# Tuning a minibinder against a B3/B4 domain protein

The target is a B3/B4 tRNA-binding domain-containing protein from Pseudomonadota, possibly just one domain of it.

Target sequence: MSWSDAYVLFGAKPNRTPCSAQALRKRVLKDGTLPTINPVVDLYNAVSLKYAIPVGGENHDAYVGRPFLTIADGTETFDTLMNGEAVDDPPLLGEVIWRDDIGVICRRWNWRQGTRTRLEAATARIWFILEALETMPDEALAEATDALVGGLNALMPGCRIVSQAIAIT

The site comprises several strands with neighbouring helices and loops. An 87-residue minibinder slots one strand between two target strands and rests a helix nearby.

Starting binder: MRIYLEIDDDGDVRVIIIRIPGSLLKLFKKGTRAFLRRLWERLKRGEITEEEFLERAARFSPFAYRAARRIIEYNRRHGDSDDFFEQ

Predicted complex (target, then binder):
Amino acid sequence: MSWSDAYVLFGAKPNRTPCSAQALRKRVLKDGTLPTINPVVDLYNAVSLKYAIPVGGENHDAYVGRPFLTIADGTETFDTLMNGEAVDDPPLLGEVIWRDDIGVICRRWNWRQGTRTRLEAATARIWFILEALETMPDEALAEATDALVGGLNALMPGCRIVSQAIAIT
Amino acid sequence: MRIYLEIDDDGDVRVIIIRIPGSLLKLFKKGTRAFLRRLWERLKRGEITEEEFLERAARFSPFAYRAARRIIEYNRRHGDSDDFFEQ
Repeated sequence: MSWSDAYVLFGAKPNRTPCSAQALRKRVLKDGTLPTINPVVDLYNAVSLKYAIPVGGENHDAYVGRPFLTIADGTETFDTLMNGEAVDDPPLLGEVIWRDDIGVICRRWNWRQGTRTRLEAATARIWFILEALETMPDEALAEATDALVGGLNALMPGCRIVSQAIAIT
Repeated sequence: MRIYLEIDDDGDVRVIIIRIPGSLLKLFKKGTRAFLRRLWERLKRGEITEEEFLERAARFSPFAYRAARRIIEYNRRHGDSDDFFEQ
């Protein structure tokens, strides 16, 4: 089962709202390259593209309470930008979302991260999150993880990086 | 239903690996069911037409459209019964 197949199951249209890994692939196929943003973002985007796995960076300190995956009721707040302006763009009823105590973190699972938890220059605590479907081989996931950790060690020598696997049951 | 990430107090760079079990797909079907139940309630209250019910279900997903057609057929055979959503 692909990420596109998973998206269809909760009512998303993966051609219009793809998972983050597919969005990167579409951009490369269209433009021949990815835009350069900063070394950390460029690193995890490269890992995401190479291993076909969603990878994102989250400002740990911006979370209010524990993040969780749930079904939206359509009343939740999602702080984002449209044409450079801050707007509230709530999820649809029945949408699968990541959220914390005060609002949506990512709409349509991993389609779109809000502005509140994005990495910024002052971000002191960073969670890099890889999401793997069961169909991704364990060896490929380990290689993607090693590539990300290795790249982070090269970019930030001496920084303590801790890996944590989370099983959803 | 809520599936939490456990947050450690350690203030460093963390690489979090989340494996998505096939059983989590039940969460997605609950989303579709919640959408259809709310939409059906609006139809019963006369806020939308049967045509609008089907159109909105189709926009949600092909699966939701097929389920919406089954809800209409079930209702025609058994009267206005909420039993369909409890199956």

All structures and binding outcomes here are computed by a predictive model, not measured. Each trial mutates the parent, the best binder so far, which stays in place unless a variant improves on it.

## Trial 1: Valine in place of Ile7, methionine in place of Phe60

Problem: Binder Ile7 touches target Trp127, while Phe60, in the binder's second helix, meets target Phe10 and Gly11. What do other hydrophobic residues do here?

Solution: Predicted affinity holds steady. Valine keeps its contact and methionine only grazes the target, suggesting the ring is dispensable.

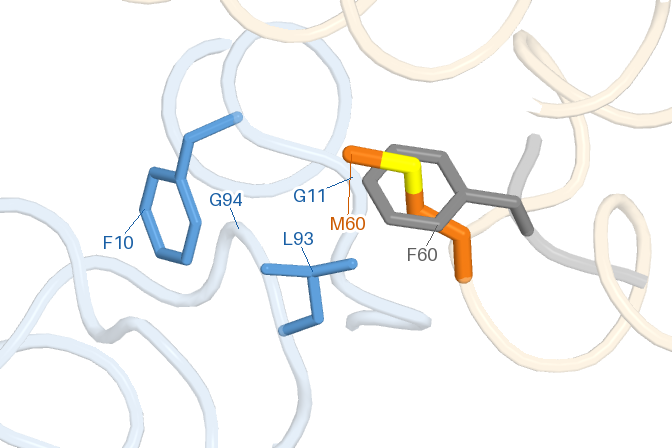
Methionine (orange, new) in place of Phe60 (gray, old), with target Phe10 and Gly11 (blue). Dashes in these pictures mark polar contacts in a single prediction; only those that persist from model to model count as bonds in the text.

## Trial 2: Asparagine in place of Leu5, serine in place of Asp12

Problem: In the binder's opening loop, Leu5 contacts target Pro67, Trp98 and Ile166, while Asp12 touches little. How do small polar replacements fare?

Solution: Computed binding goes down. Asparagine retains only target Ile166 and the loop loses backbone hydrogen bonds, perhaps because an amide suits this nonpolar patch poorly.

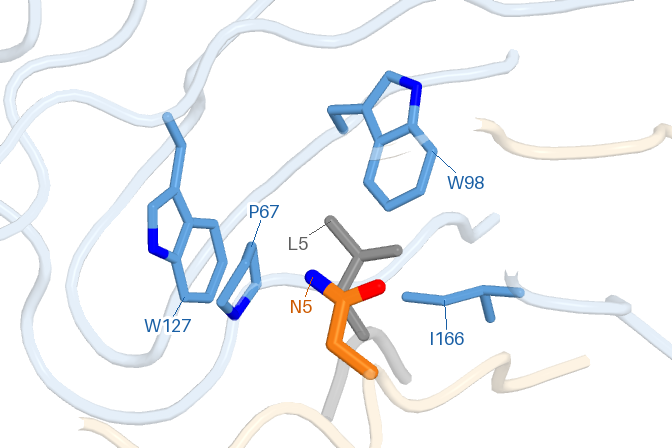
Asparagine in place of Leu5, with target Pro67, Trp98 and Ile166.

## Trial 3: Methionine in place of Arg19, tryptophan in place of Gly31

Problem: Arg19, on the binder's strand, forms a salt bridge with target Asp138. Gly31, in its first helix, skims target Ile71. What follows?

Solution: The variant is less likely to bind, by the model. It cannot be placed reliably, so contacts offer no explanation.

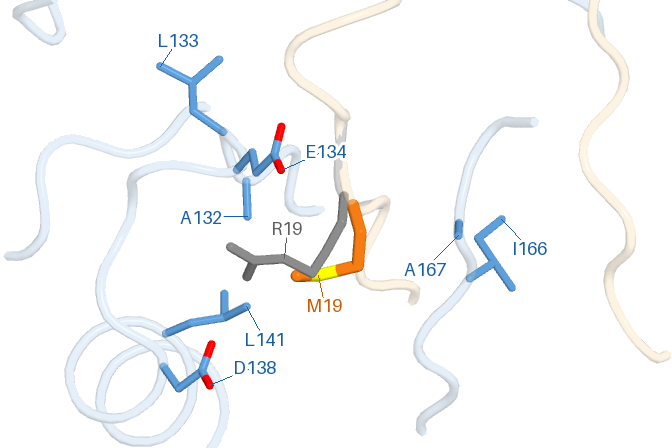
The site of methionine in place of Arg19, with target Asp138 and Leu141.

## Trial 4: Lysine in place of Leu25, leucine in place of Phe28

Problem: Both first-helix residues touch target Leu9, and binder Phe28 also meets target Phe10, Val96 and Trp109. Which way does the prediction move?

Solution: Predicted affinity rises, making this the parent. Lysine preserves its position's contacts, while leucine trades target Phe10 and Val96 for Met1 and Ala6. The smaller residue may fit better, but neither mutation is isolated.

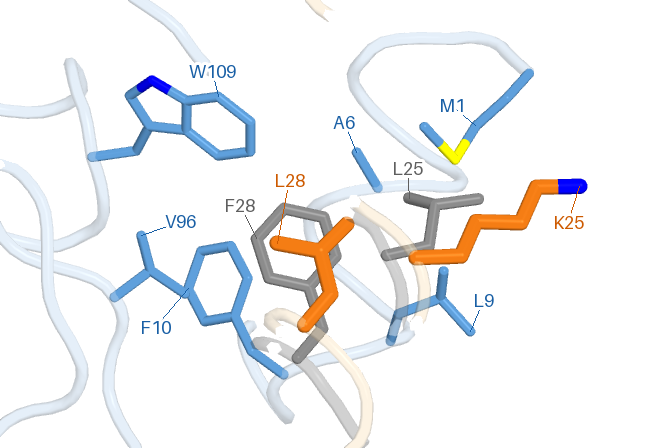
Lysine and leucine in place of Leu25 and Phe28, with target Met1, Leu9 and Trp109.

## Trial 5: Phenylalanine in place of Leu27

Problem: Leu27, on the same binder helix, rests against target Ile71. What does a ring change?

Solution: It is expected to enhance affinity and is carried forward. Phenylalanine reaches target Leu69, Thr70, Ile71 and Val96, probably filling this largely hydrophobic patch more completely.

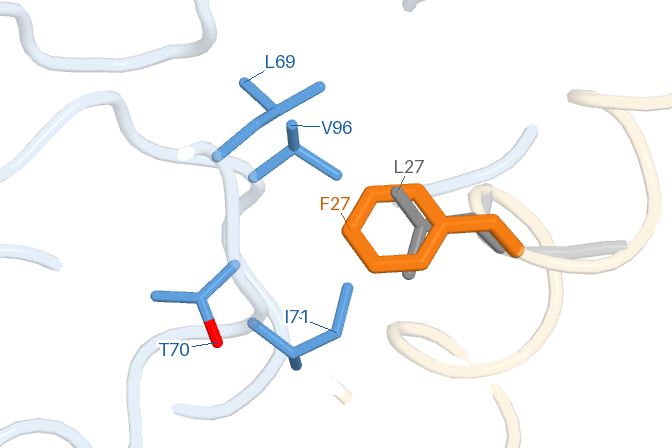
Phenylalanine in place of Leu27, with target Leu69, Ile71 and Val96.

## Trial 6: Valine in place of Ile3, aspartate in place of Lys29

Problem: Binder loop residue Ile3 touches target Leu69 and Ile168, and binder helix residue Lys29 touches target Leu9. Do these mutations matter?

Solution: Computed binding goes down sharply. Valine stops packing against target Leu69, and aspartate makes no lasting contact. Either loss could contribute.

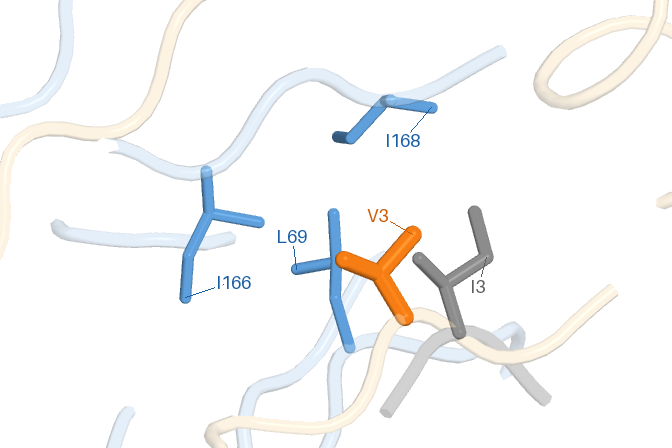
Valine in place of Ile3, with target Leu69 and Ile168.

## Trial 7: Threonine in place of Gly31

Problem: Binder Gly31 only brushes target Ile71 and Gly94. What does a small side chain do?

Solution: Predicted affinity falls steeply, although threonine touches target Phe10 and Ile71 and hydrogen-bonds to target Leu9. Contacts disappear elsewhere, so glycine may let the helix settle better.

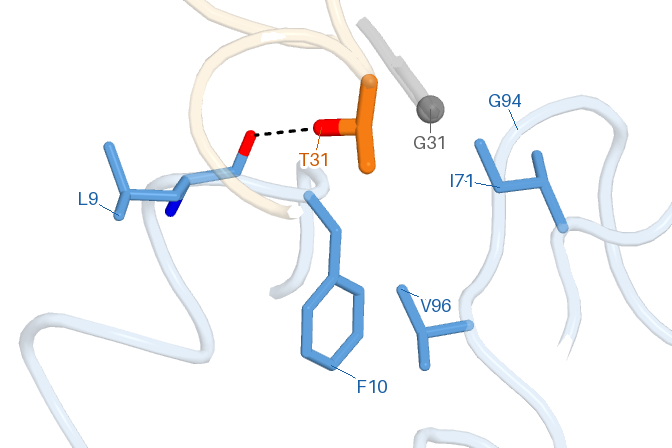
Threonine in place of Gly31, with target Leu9, Phe10 and Ile71.

## Trial 8: Asparagine in place of Pro21, phenylalanine in place of Gly31

Problem: Pro21, between the binder's strand and first helix, touches target Ile168, while binder Gly31 makes scant contact. How does this pair fare?

Solution: By the model, it is far less likely to bind. Asparagine's backbone bonds to target Ile168, and phenylalanine meets target Leu69, Ile71 and Val96. Nearby contacts vanish, suggesting a disturbed turn.

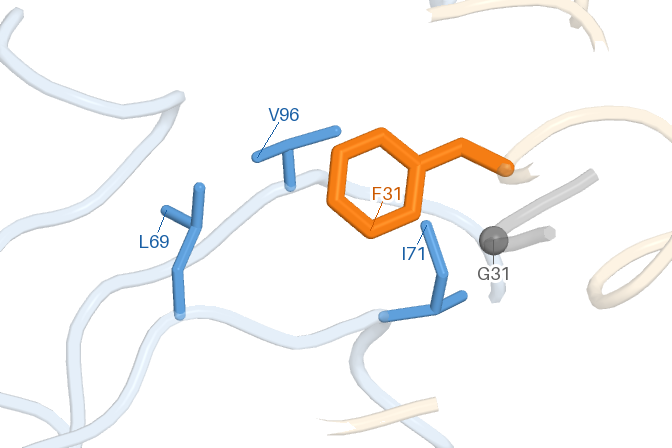
Phenylalanine in place of Gly31, with target Leu69, Ile71 and Val96, the parent overlaid on the new pose.

## Trial 9: Methionine in place of Arg19

Problem: Binder Arg19 now touches target Leu141 and pairs with the backbone of target Ile166. What does methionine do alone?

Solution: Computed binding is about unchanged, and arginine stays. Methionine's backbone bonds to target Ile166 and Ile168, so pairing may matter more than charge. This points to tryptophan as the likelier liability in trial 3.

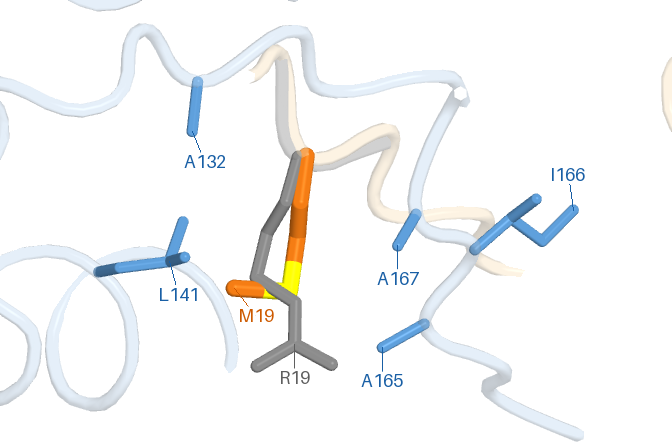
Methionine in place of Arg19, with target Leu141 and Ile166.

## Trial 10: Methionine in place of Arg19, phenylalanine in place of Leu24

Problem: Leu24, in the binder's first helix, touches target Trp109. What if it changes alongside binder Arg19?

Solution: Computed binding goes up, and both mutations join the parent. Phenylalanine spans target Leu69, Trp109, Ile168 and Thr169, while methionine meets target Ala165 and Ala167. Since methionine alone is neutral, the ring's wider reach probably makes the difference.

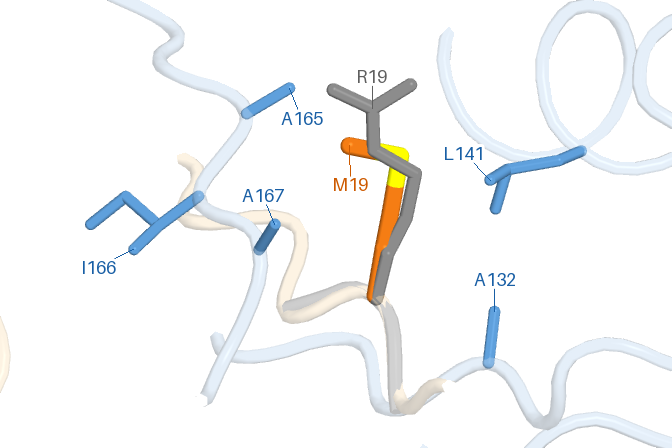
Methionine in place of Arg19, with target Ala165 and Ala167.

## Trial 11: Alanine in place of Pro21

Problem: Binder Pro21 leans on target Ile168. How does a more flexible residue compare?

Solution: It is expected to reduce affinity greatly, despite new backbone bonds to target Ile166 and Ile168. Proline's rigidity may help orient the strand and helix.

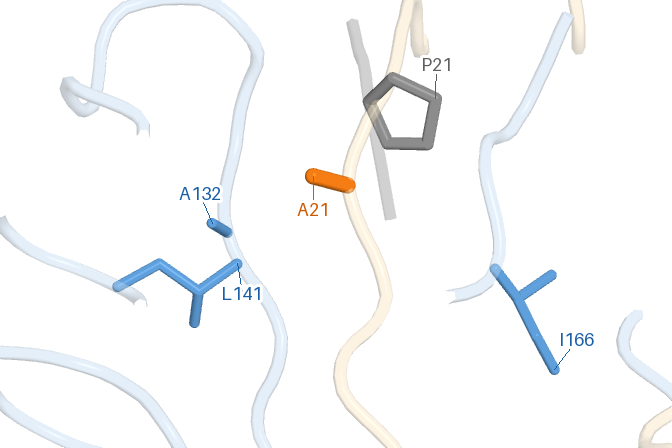
Alanine in place of Pro21, with target Ala132, Leu141 and Ile166, the parent overlaid on the new pose.

## Trial 12: Valine in place of Arg2, tyrosine in place of Phe60

Problem: Binder loop residue Arg2 touches target Phe68, and binder Phe60 touches target Phe10 and Gly11. What happens?

Solution: Predicted affinity falls sharply. Both positions keep their partners, and tyrosine adds a hydrogen bond to target Phe10. The binder's opening loop rearranges its bonds, but the cause remains unclear.

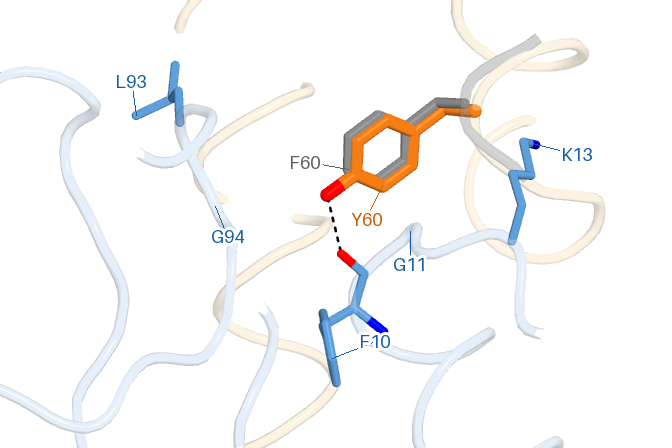
Tyrosine in place of Phe60, with target Phe10, Gly11 and Lys13.

## Trial 13: Aspartate in place of Phe60, glycine in place of Ser61

Problem: Binder Phe60 lies against target Phe10, and the adjoining Ser61 grazes target Val8 and Lys13. What do charge and flexibility bring?

Solution: The model finds binding less likely. Aspartate hardly reaches the target, and glycine has no stable partner. Trial 1 tolerates reduced packing here, so charge or flexibility may be responsible.

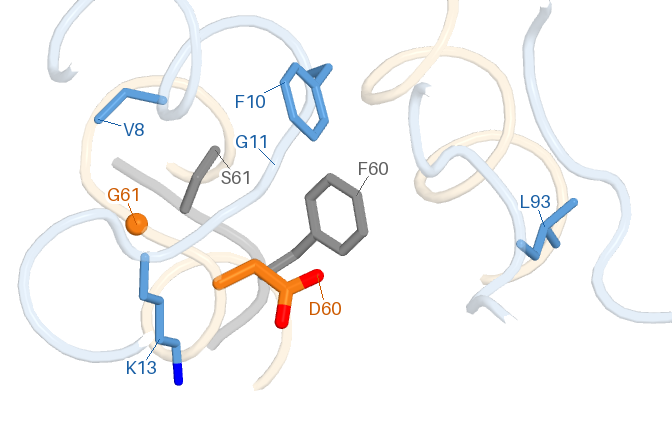
Aspartate and glycine in place of Phe60 and Ser61, with target Val8, Phe10 and Lys13.

## Trial 14: Lysine in place of Gly11, isoleucine in place of Arg14

Problem: Binder loop residue Gly11 skims target Arg160, while binder strand residue Arg14 contacts target Trp127, Val162 and Gln164. Does relocating a positive charge matter?

Solution: Computed binding goes down. Lysine sits near target Arg160, probably repelling it, and isoleucine loses arginine's hydrogen bond to target Gln164.

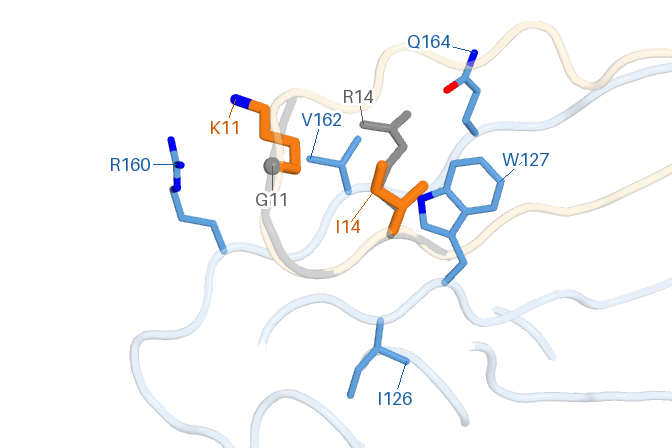
Lysine and isoleucine in place of binder Gly11 and Arg14, with target Trp127, Arg160 and Gln164.

## Trial 15: Phenylalanine in place of Pro21, isoleucine in place of Phe24

Problem: Both binder residues touch target Ile168. What if the aromatic ring moves from helix to turn?

Solution: Predicted affinity falls a long way. The binder shifts, phenylalanine meeting target Ala132, Ala165 and Ala167, and isoleucine meeting target Met1, Ala6 and Trp109. Lost rigidity and altered packing could both contribute.

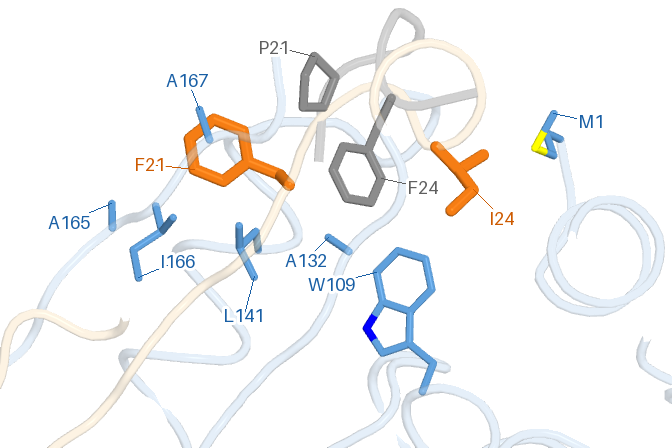
Phenylalanine and isoleucine in place of Pro21 and Phe24, with target Trp109, Ala132 and Ala165.

## Trial 16: Leucine in place of Met19

Problem: Binder Met19 rests on target Ala165 and Ala167. Does branching matter?

Solution: Predicted affinity stays level, so methionine remains. Leucine touches target Ile166 and Ala167 and preserves the backbone bonds, apparently this position's main role.

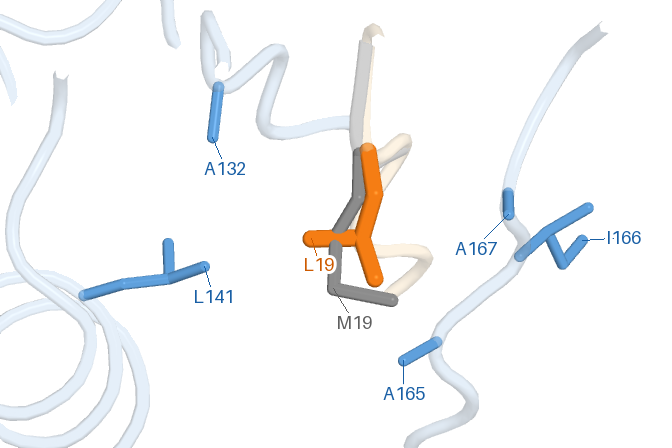
Leucine in place of Met19, with target Ile166 and Ala167.

## Trial 17: Leucine in place of Arg38, phenylalanine in place of Arg59

Problem: On the binder's helices, Arg38 touches target Leu93, and the backbone of Arg59 bonds to target Lys13. How do hydrophobic replacements fare?

Solution: They are expected to reduce affinity substantially. Both contacts persist, leaving the drop unexplained.

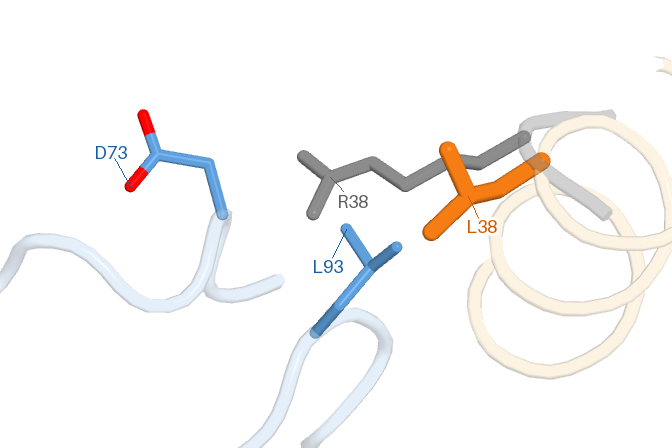
Leucine in place of Arg38, with target Asp73 and Leu93.

## What this target wants

The best design is that of trial 10, with a confidently modelled interface and predicted binding far above the start. It carries methionine in place of Arg19, phenylalanine in place of both Leu24 and Leu27, lysine in place of Leu25, and leucine in place of Phe28.

Final binder: MRIYLEIDDDGDVRVIIIMIPGSFKKFLKKGTRAFLRRLWERLKRGEITEEEFLERAARFSPFAYRAARRIIEYNRRHGDSDDFFEQ

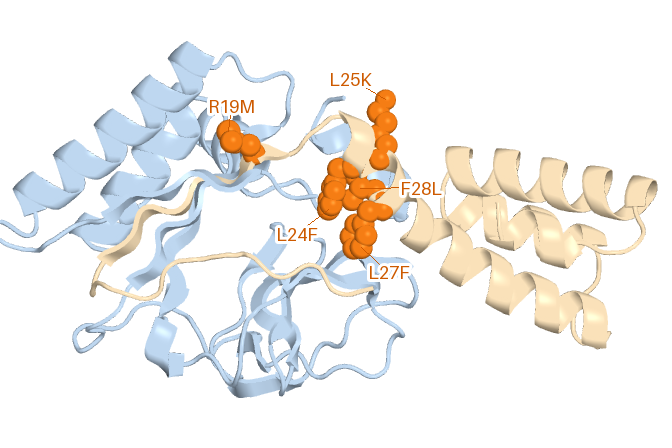
The final complex, with the target pale blue, the binder pale orange and mutated side chains as orange spheres.

The predictions favor a largely hydrophobic binder strand, residues 13 to 20, paired with target backbone along both edges. Its position 19 accepts arginine, methionine or leucine. On the following helix, they favor aromatic rings at 24 and 27 against the target's nonpolar surface around Leu69, with binder Lys25 and Leu28 supported as a pair.

They also favor keeping the binder's rigid Pro21 and tiny Gly31, even when replacements add contacts. Paired mutations suggest, less firmly, retaining hydrophobic binder Ile3 and Leu5 and the arginines at 14, 38 and 59, while avoiding polar groups at binder position 60 and positive charge beside target Arg160.